# Design review: a nanobody against a bacterial YbaB/EbfC family protein

The starting design is a nanobody that sits across the helices and adjoining loops of a bacterial YbaB/EbfC family DNA-binding protein. All structures and binding effects here are model predictions, so experiments might show something different.

Target sequence: MKMFGNLKQIMEAKAKIDKMQKELKNTRIEESGMDGKIKVIVNGTGEVIDIKLSEEIFKVQDIKKIEKTIVNLINSAQKKAQQQSLQKMQELLKDLPPEVRKQLGI

Starting binder: EVQLVESGGGVVQPGGSLRLSCVASRIGFQYQIMAWYRQTPGNQRDWLATIIPQMPPNYADSVKGRFTVSRDNAKNTVYLQMNSLRPEDTALYYCRDALYDYWGQGTLVTVSS

Numbering is sequential along each chain, with no antibody scheme applied. In the binder's CDR1, I27, Y31 and I33 lie along the target helix from N75 to M89. In CDR2, T50 meets the target's terminal G105 and I106, and P53 rests on target L86. CDR3 places L99 against target S85 and M89, and Y100 among L24, T45, Q82 and S85. Framework residues W47 and D61 engage target K102.

## Step 1: D to N at position 101

Changing D to N at position 101 in CDR3 is predicted to favor binding. The aspartate has no consistent contact, and the asparagine only grazes target Q21. Removing a negative charge may help, but the contacts do not explain the gain. This variant becomes the current lead.

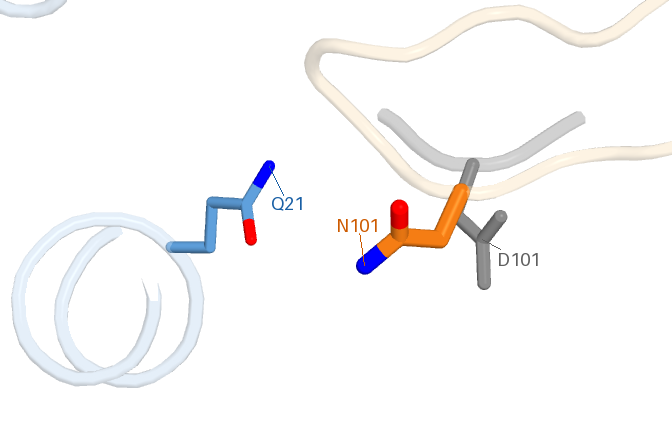
D to N at position 101 beside target Q21, with the old side chain gray, the new one orange and the target blue. Here and below, any dashes link polar atoms that lie close in one sampled model; some don't hold up in repeat predictions, and the text doesn't count them.

## Step 2: T to M at position 50

In the model, T to M at position 50 seems strongly unfavorable to binding. Threonine hydrogen-bonds to the backbone of target G105 and leans on I106, whereas the mutant cannot be placed reliably. Methionine lacks the hydroxyl and may be too long here. T50 stays.

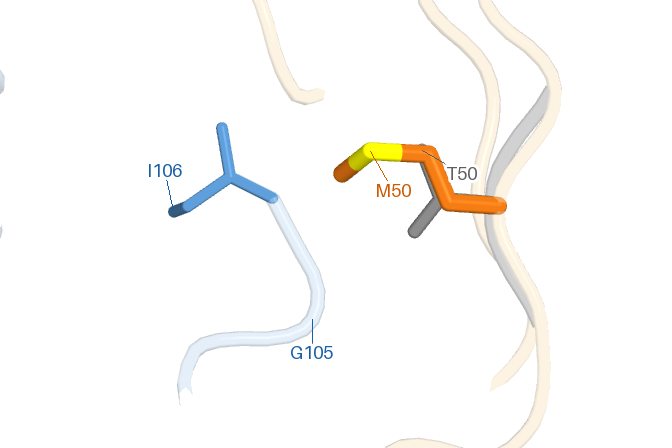
T to M at position 50, with target G105 and I106.

## Step 3: G to S at position 28, T to G at 50, Y to V at 100

Should these three mutations be adopted, the target is expected to be held more weakly. Binder S28 gains contact with target K79 and Q82, but G50 loses the bond to target G105. Of the tyrosine's target partners, V100 retains only T45. The losses probably outweigh the new contacts, though no single mutation can be blamed. None is kept.

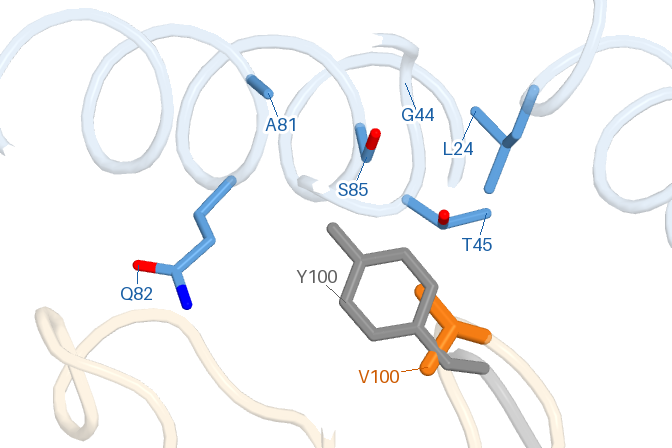
Y to V at position 100, with target L24, G44, T45 and S85.

## Step 4: P to L at position 53, L to F at 99, Y to F at 100

With these mutations in place, predicted engagement is far worse than for the current lead. The original residues grip target L86, M89 and L24, respectively, and the variant has no dependable binding arrangement. Extra bulk at 53 or 99 could be responsible, but the effects are not separated. The set is dropped.

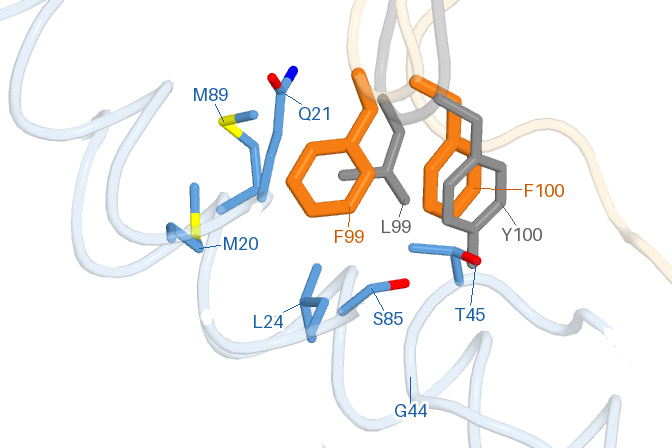
L to F at position 99 and Y to F at 100, with target L24, S85 and M89.

## Step 5: I to K at position 27

The computed outcome of I to K at position 27 is a greatly destabilized complex. The backbone hydrogen bond to target Q82 survives, but packing against N75 disappears, and binder Y31 loses its hold on target K79. A flexible, charged chain seems a poor substitute for a compact hydrophobic one. I27 remains.

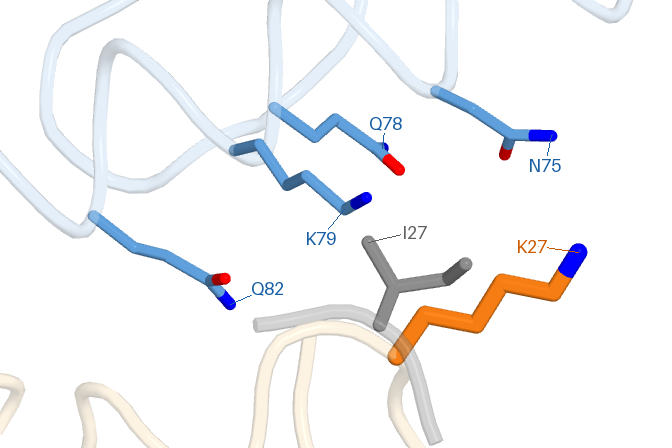
I to K at position 27, with target N75, K79 and Q82.

## Step 6: Q to L at position 32, Q to G at 54, A to P at 98

This triple mutant is predicted to bind less avidly than the current lead. Binder positions 32 and 54 touch the target lightly at most, and P98 preserves the backbone bond to target Q21. However, binder Y100 loses target G44 and Q82, perhaps because proline constrains CDR3, although that mutation is not isolated. All three are discarded.

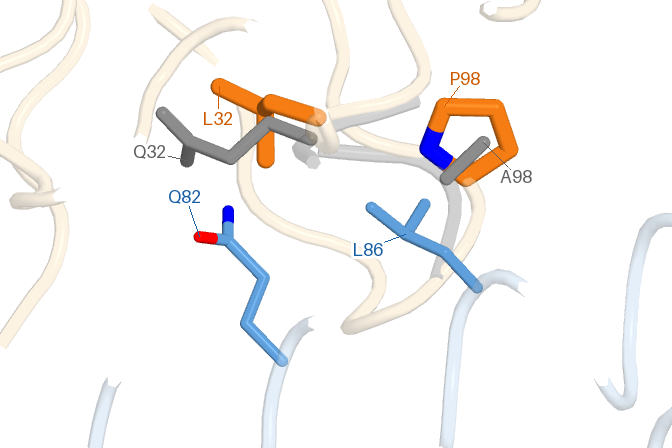
A to P at position 98 and Q to L at 32, with target Q82 and L86.

## Step 7: P to F at position 56

Changing P to F at position 56 in CDR2 strongly disfavors modelled binding. Proline merely brushes target R101, yet the mutant's placement becomes uncertain. So light a contact cannot explain this, and proline may instead maintain the loop's shape. It stays.

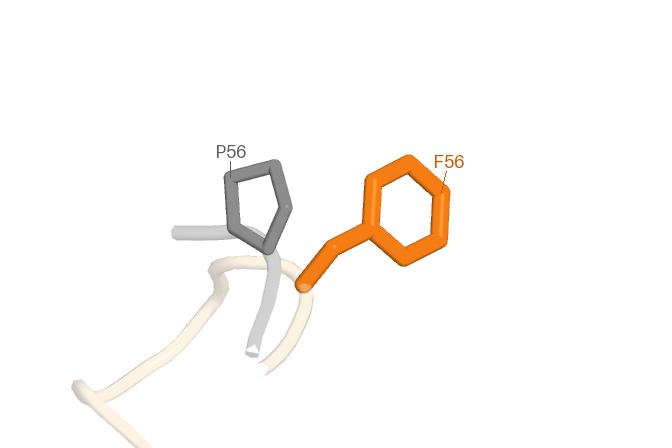
P to F at position 56, overlaid on the earlier pose, with no target residue near enough to draw.

## Step 8: P to V at position 53

Placed in the current lead, P to V at position 53 appears unfavorable to predicted binding. Proline's packing on target L86 and backbone bond to Q90 both vanish. The binder shifts, forming other contacts while its Y31 leaves target K79 and Q82. Proline's rigid ring may keep the loops aligned, and it is retained.

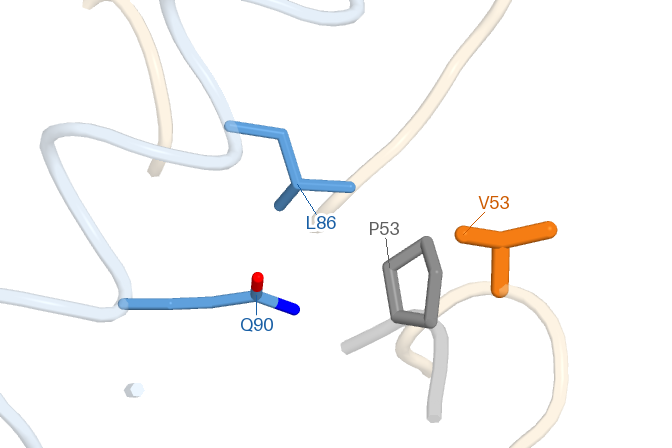
P to V at position 53, with target L86 and Q90.

## Step 9: I to T at position 27

Should I to T at position 27 be adopted, a weaker hold is expected. Threonine keeps the backbone bond to target Q82 but loses N75. It is branched like isoleucine, though smaller and more polar, which may explain a milder penalty than lysine's. The lead is unchanged.

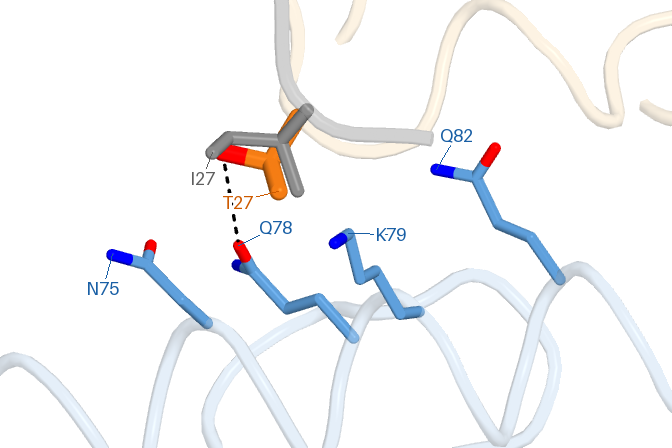
I to T at position 27, with target N75 and Q82.

## Step 10: Y to G at position 100

With Y to G at position 100, modelled engagement is far worse. Tyrosine nestles among target L24, T45, Q82 and S85 and bonds to the G44 backbone. Glycine has nothing to fill that space, a likely reason no convincing complex emerges. Y100 stays.

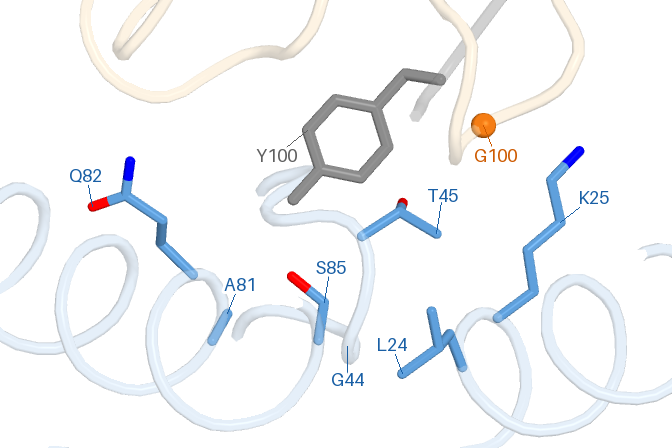
Y to G at position 100, with target L24, G44, T45 and S85.

## Step 11: I to E at position 33

The predicted result of I to E at position 33 is severe destabilization. Isoleucine covers the target's hydrophobic L86 and M89, while the mutant finds no reliable fit. Burying a carboxylate there is probably costly. I33 is kept.

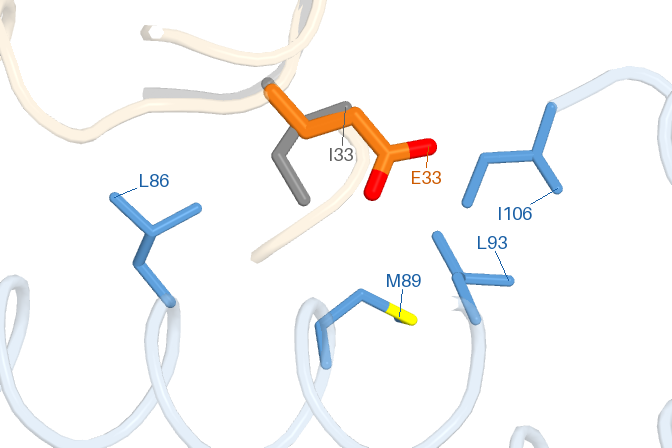
I to E at position 33, overlaid on the earlier pose, with target L86 and M89.

## Step 12: I to R at position 52, P to Q at 53, Y to N at 100

This mutant is expected to bind far less avidly than the current lead. Replacing a lightly touching isoleucine, R52 bonds to the backbone of target I106 but brings positive charge near target R101. Binder Q53 and N100 make only glancing contacts, and the whole nanobody shifts. Repulsion and lost packing may both contribute. Nothing carries forward.

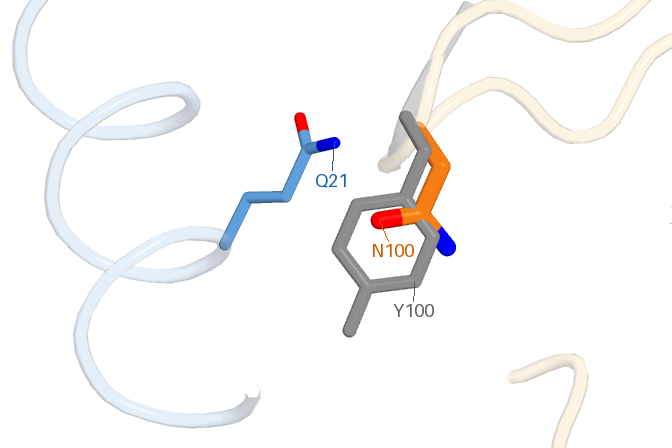
Y to N at position 100 near target Q21, with the old binder overlaid on the new pose.

## Step 13: L to M at position 99

Changing L to M at position 99 in CDR3 favors predicted binding. Methionine keeps leucine's contacts with target Q21, S85 and M89 and adds M20 and L24. Its longer, unbranched chain apparently bridges hydrophobic surfaces on both helices. Next to it, binder Y100 trades packing on target Q82 for a hydrogen bond to S85. This becomes the current lead.

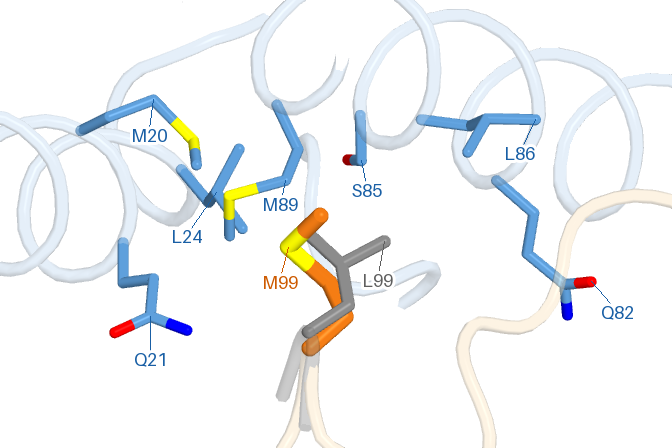
L to M at position 99, with target M20, L24, S85 and M89.

## Step 14: Y to F at position 100

In the current lead, Y to F at position 100 seems largely inconsequential for computed binding. Hydrogen bonds to target G44 and S85 disappear, as does binder A98's bond to target Q21, but the ring still rests on L24 and T45. The ring therefore appears to matter more than the hydroxyl. Y100 is retained.

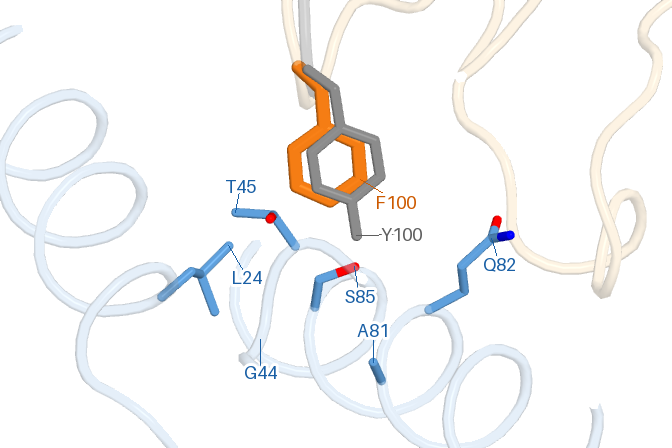
Y to F at position 100, with target L24, G44, T45 and S85.

## Step 15: Q to E at position 30, Q to G at 54, N to L at 58

Should these mutations be adopted, the target is predicted to be held more tightly. All three original residues make only faint contact. Now E30 forms a salt bridge with target K79, L58 lies against target R101 and K102, and G54 still skims target Q90. Basic side chains offer both charged tips and nonpolar stems, so either new interaction could help. All three enter the current lead.

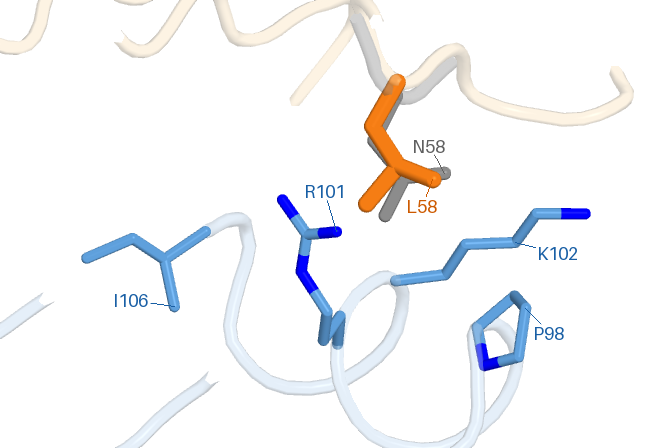
N to L at position 58, with target R101 and K102.

## Step 16: I to L at position 27, M to Y at 55, L to V at 58

With these mutations in place, computed engagement is far worse. L27 keeps target N75 but loses the backbone bond to Q82, and V58 exchanges target K102 for I106. Y55 turns light contacts into packing and adds hydrogen bonds to the target backbone at Q90 and K94. These mixed changes do not readily explain so large a drop. The set is rejected.

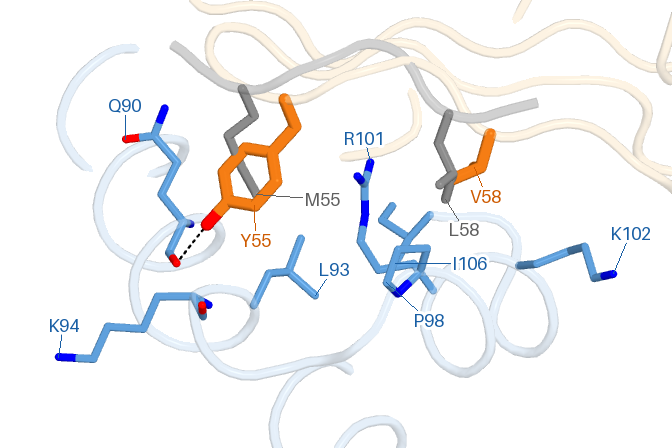
M to Y at position 55 and L to V at 58, with target Q90, K94, R101 and I106.

## Step 17: Y to Q at position 100

The modelled outcome of Y to Q at position 100 is a less stable complex. Glutamine bonds to the backbone of target T45 but gives up the ring's packing. Binder A98 and M99 also lose target Q21 and L24, respectively. A polar contact apparently cannot replace the ring, and Y100 stays.

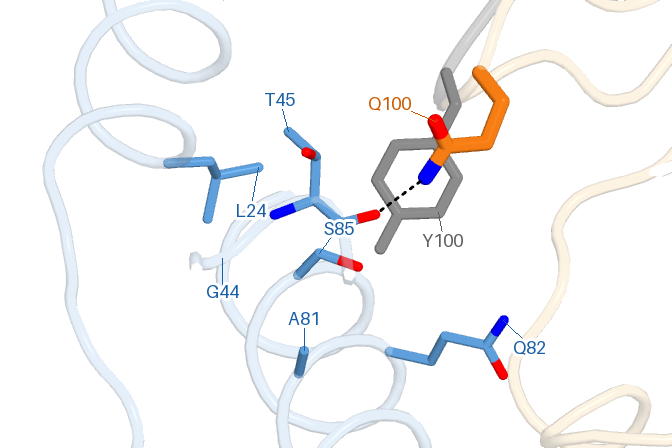
Y to Q at position 100, with target L24 and T45.

## Step 18: P to Y at position 53

The mutant with P to Y at position 53 is predicted to bind far less avidly. Proline fits against target L86 and Q90, whereas tyrosine leaves the binder's position unresolved. Together with the valine result, this suggests a need for a compact, rigid residue. P53 remains.

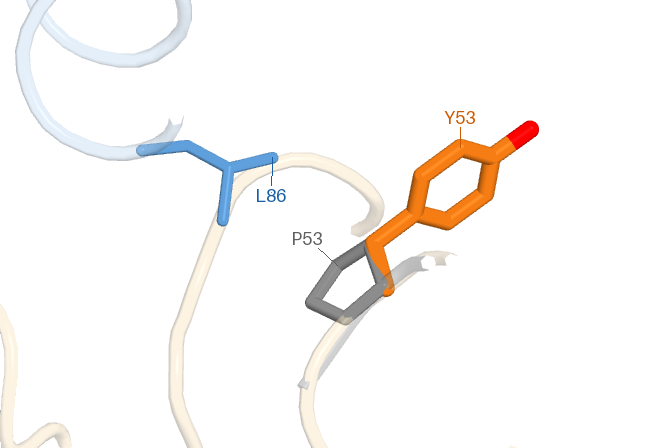
P to Y at position 53, overlaid on the earlier pose, with target L86.

## Step 19: Y to F at position 100

Changing Y to F at position 100, now alongside E30, G54 and L58, has a roughly neutral influence on predicted binding. Again, packing on target L24 and T45 persists without the bonds to G44 and S85, suggesting that the hydroxyl is dispensable. The current lead keeps tyrosine.

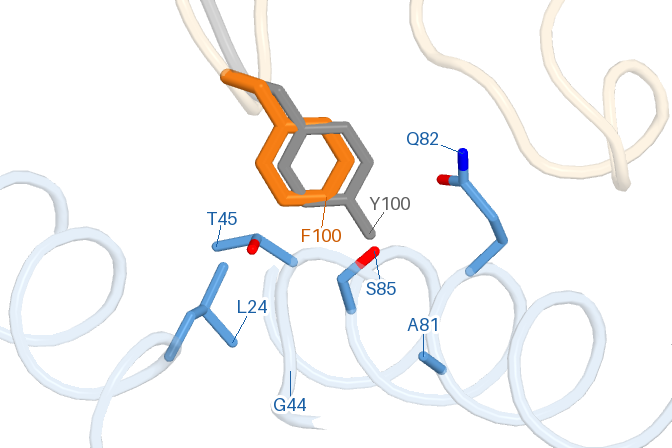
Y to F at position 100, with target L24, G44, T45 and S85.

## The resulting design

The best design comes from step 15 and is predicted to bind far better than the start, with a confidently modelled interface. It carries Q to E at position 30, Q to G at 54, N to L at 58, L to M at 99 and D to N at 101.

Final binder: EVQLVESGGGVVQPGGSLRLSCVASRIGFEYQIMAWYRQTPGNQRDWLATIIPGMPPLYADSVKGRFTVSRDNAKNTVYLQMNSLRPEDTALYYCRDAMYNYWGQGTLVTVSS

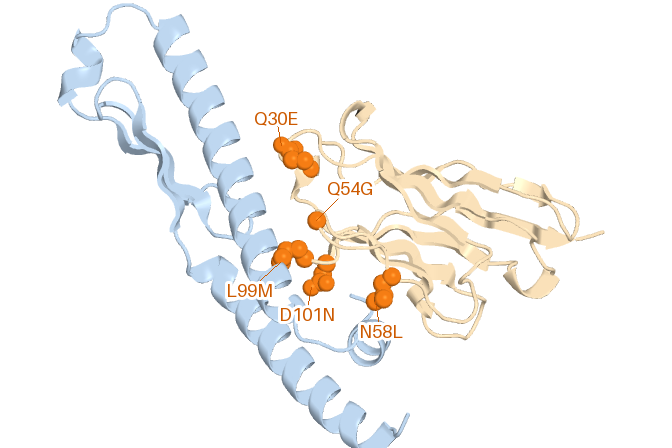
The final complex, with the target pale blue, the binder pale orange and side chains that differ from the start as orange spheres.

## What this target wants

The predictions favor hydrophobic packing along the target's helices. In the binder, that means methionine at 99 to reach target M20, L24 and M89, and an aromatic ring at 100, either tyrosine or phenylalanine. Isoleucines at 27 and 33 and proline at 53 follow the helix from target N75 to Q90. Binder Y31, W47 and D61 also form part of the interface, though they are untested.

Around this core, the predictions favor threonine at binder position 50 for the target's terminal backbone, proline at 56, and asparagine over aspartate at 101. Glutamate at 30 and leucine at 58 complement the target's basic residues, but are supported only as a set with glycine at 54.

They disfavor charge at binder positions 27 or 33, a long side chain at 50, replacing either CDR2 proline, and removing the ring at 100. New contacts elsewhere do not appear to make up for disturbing these positions.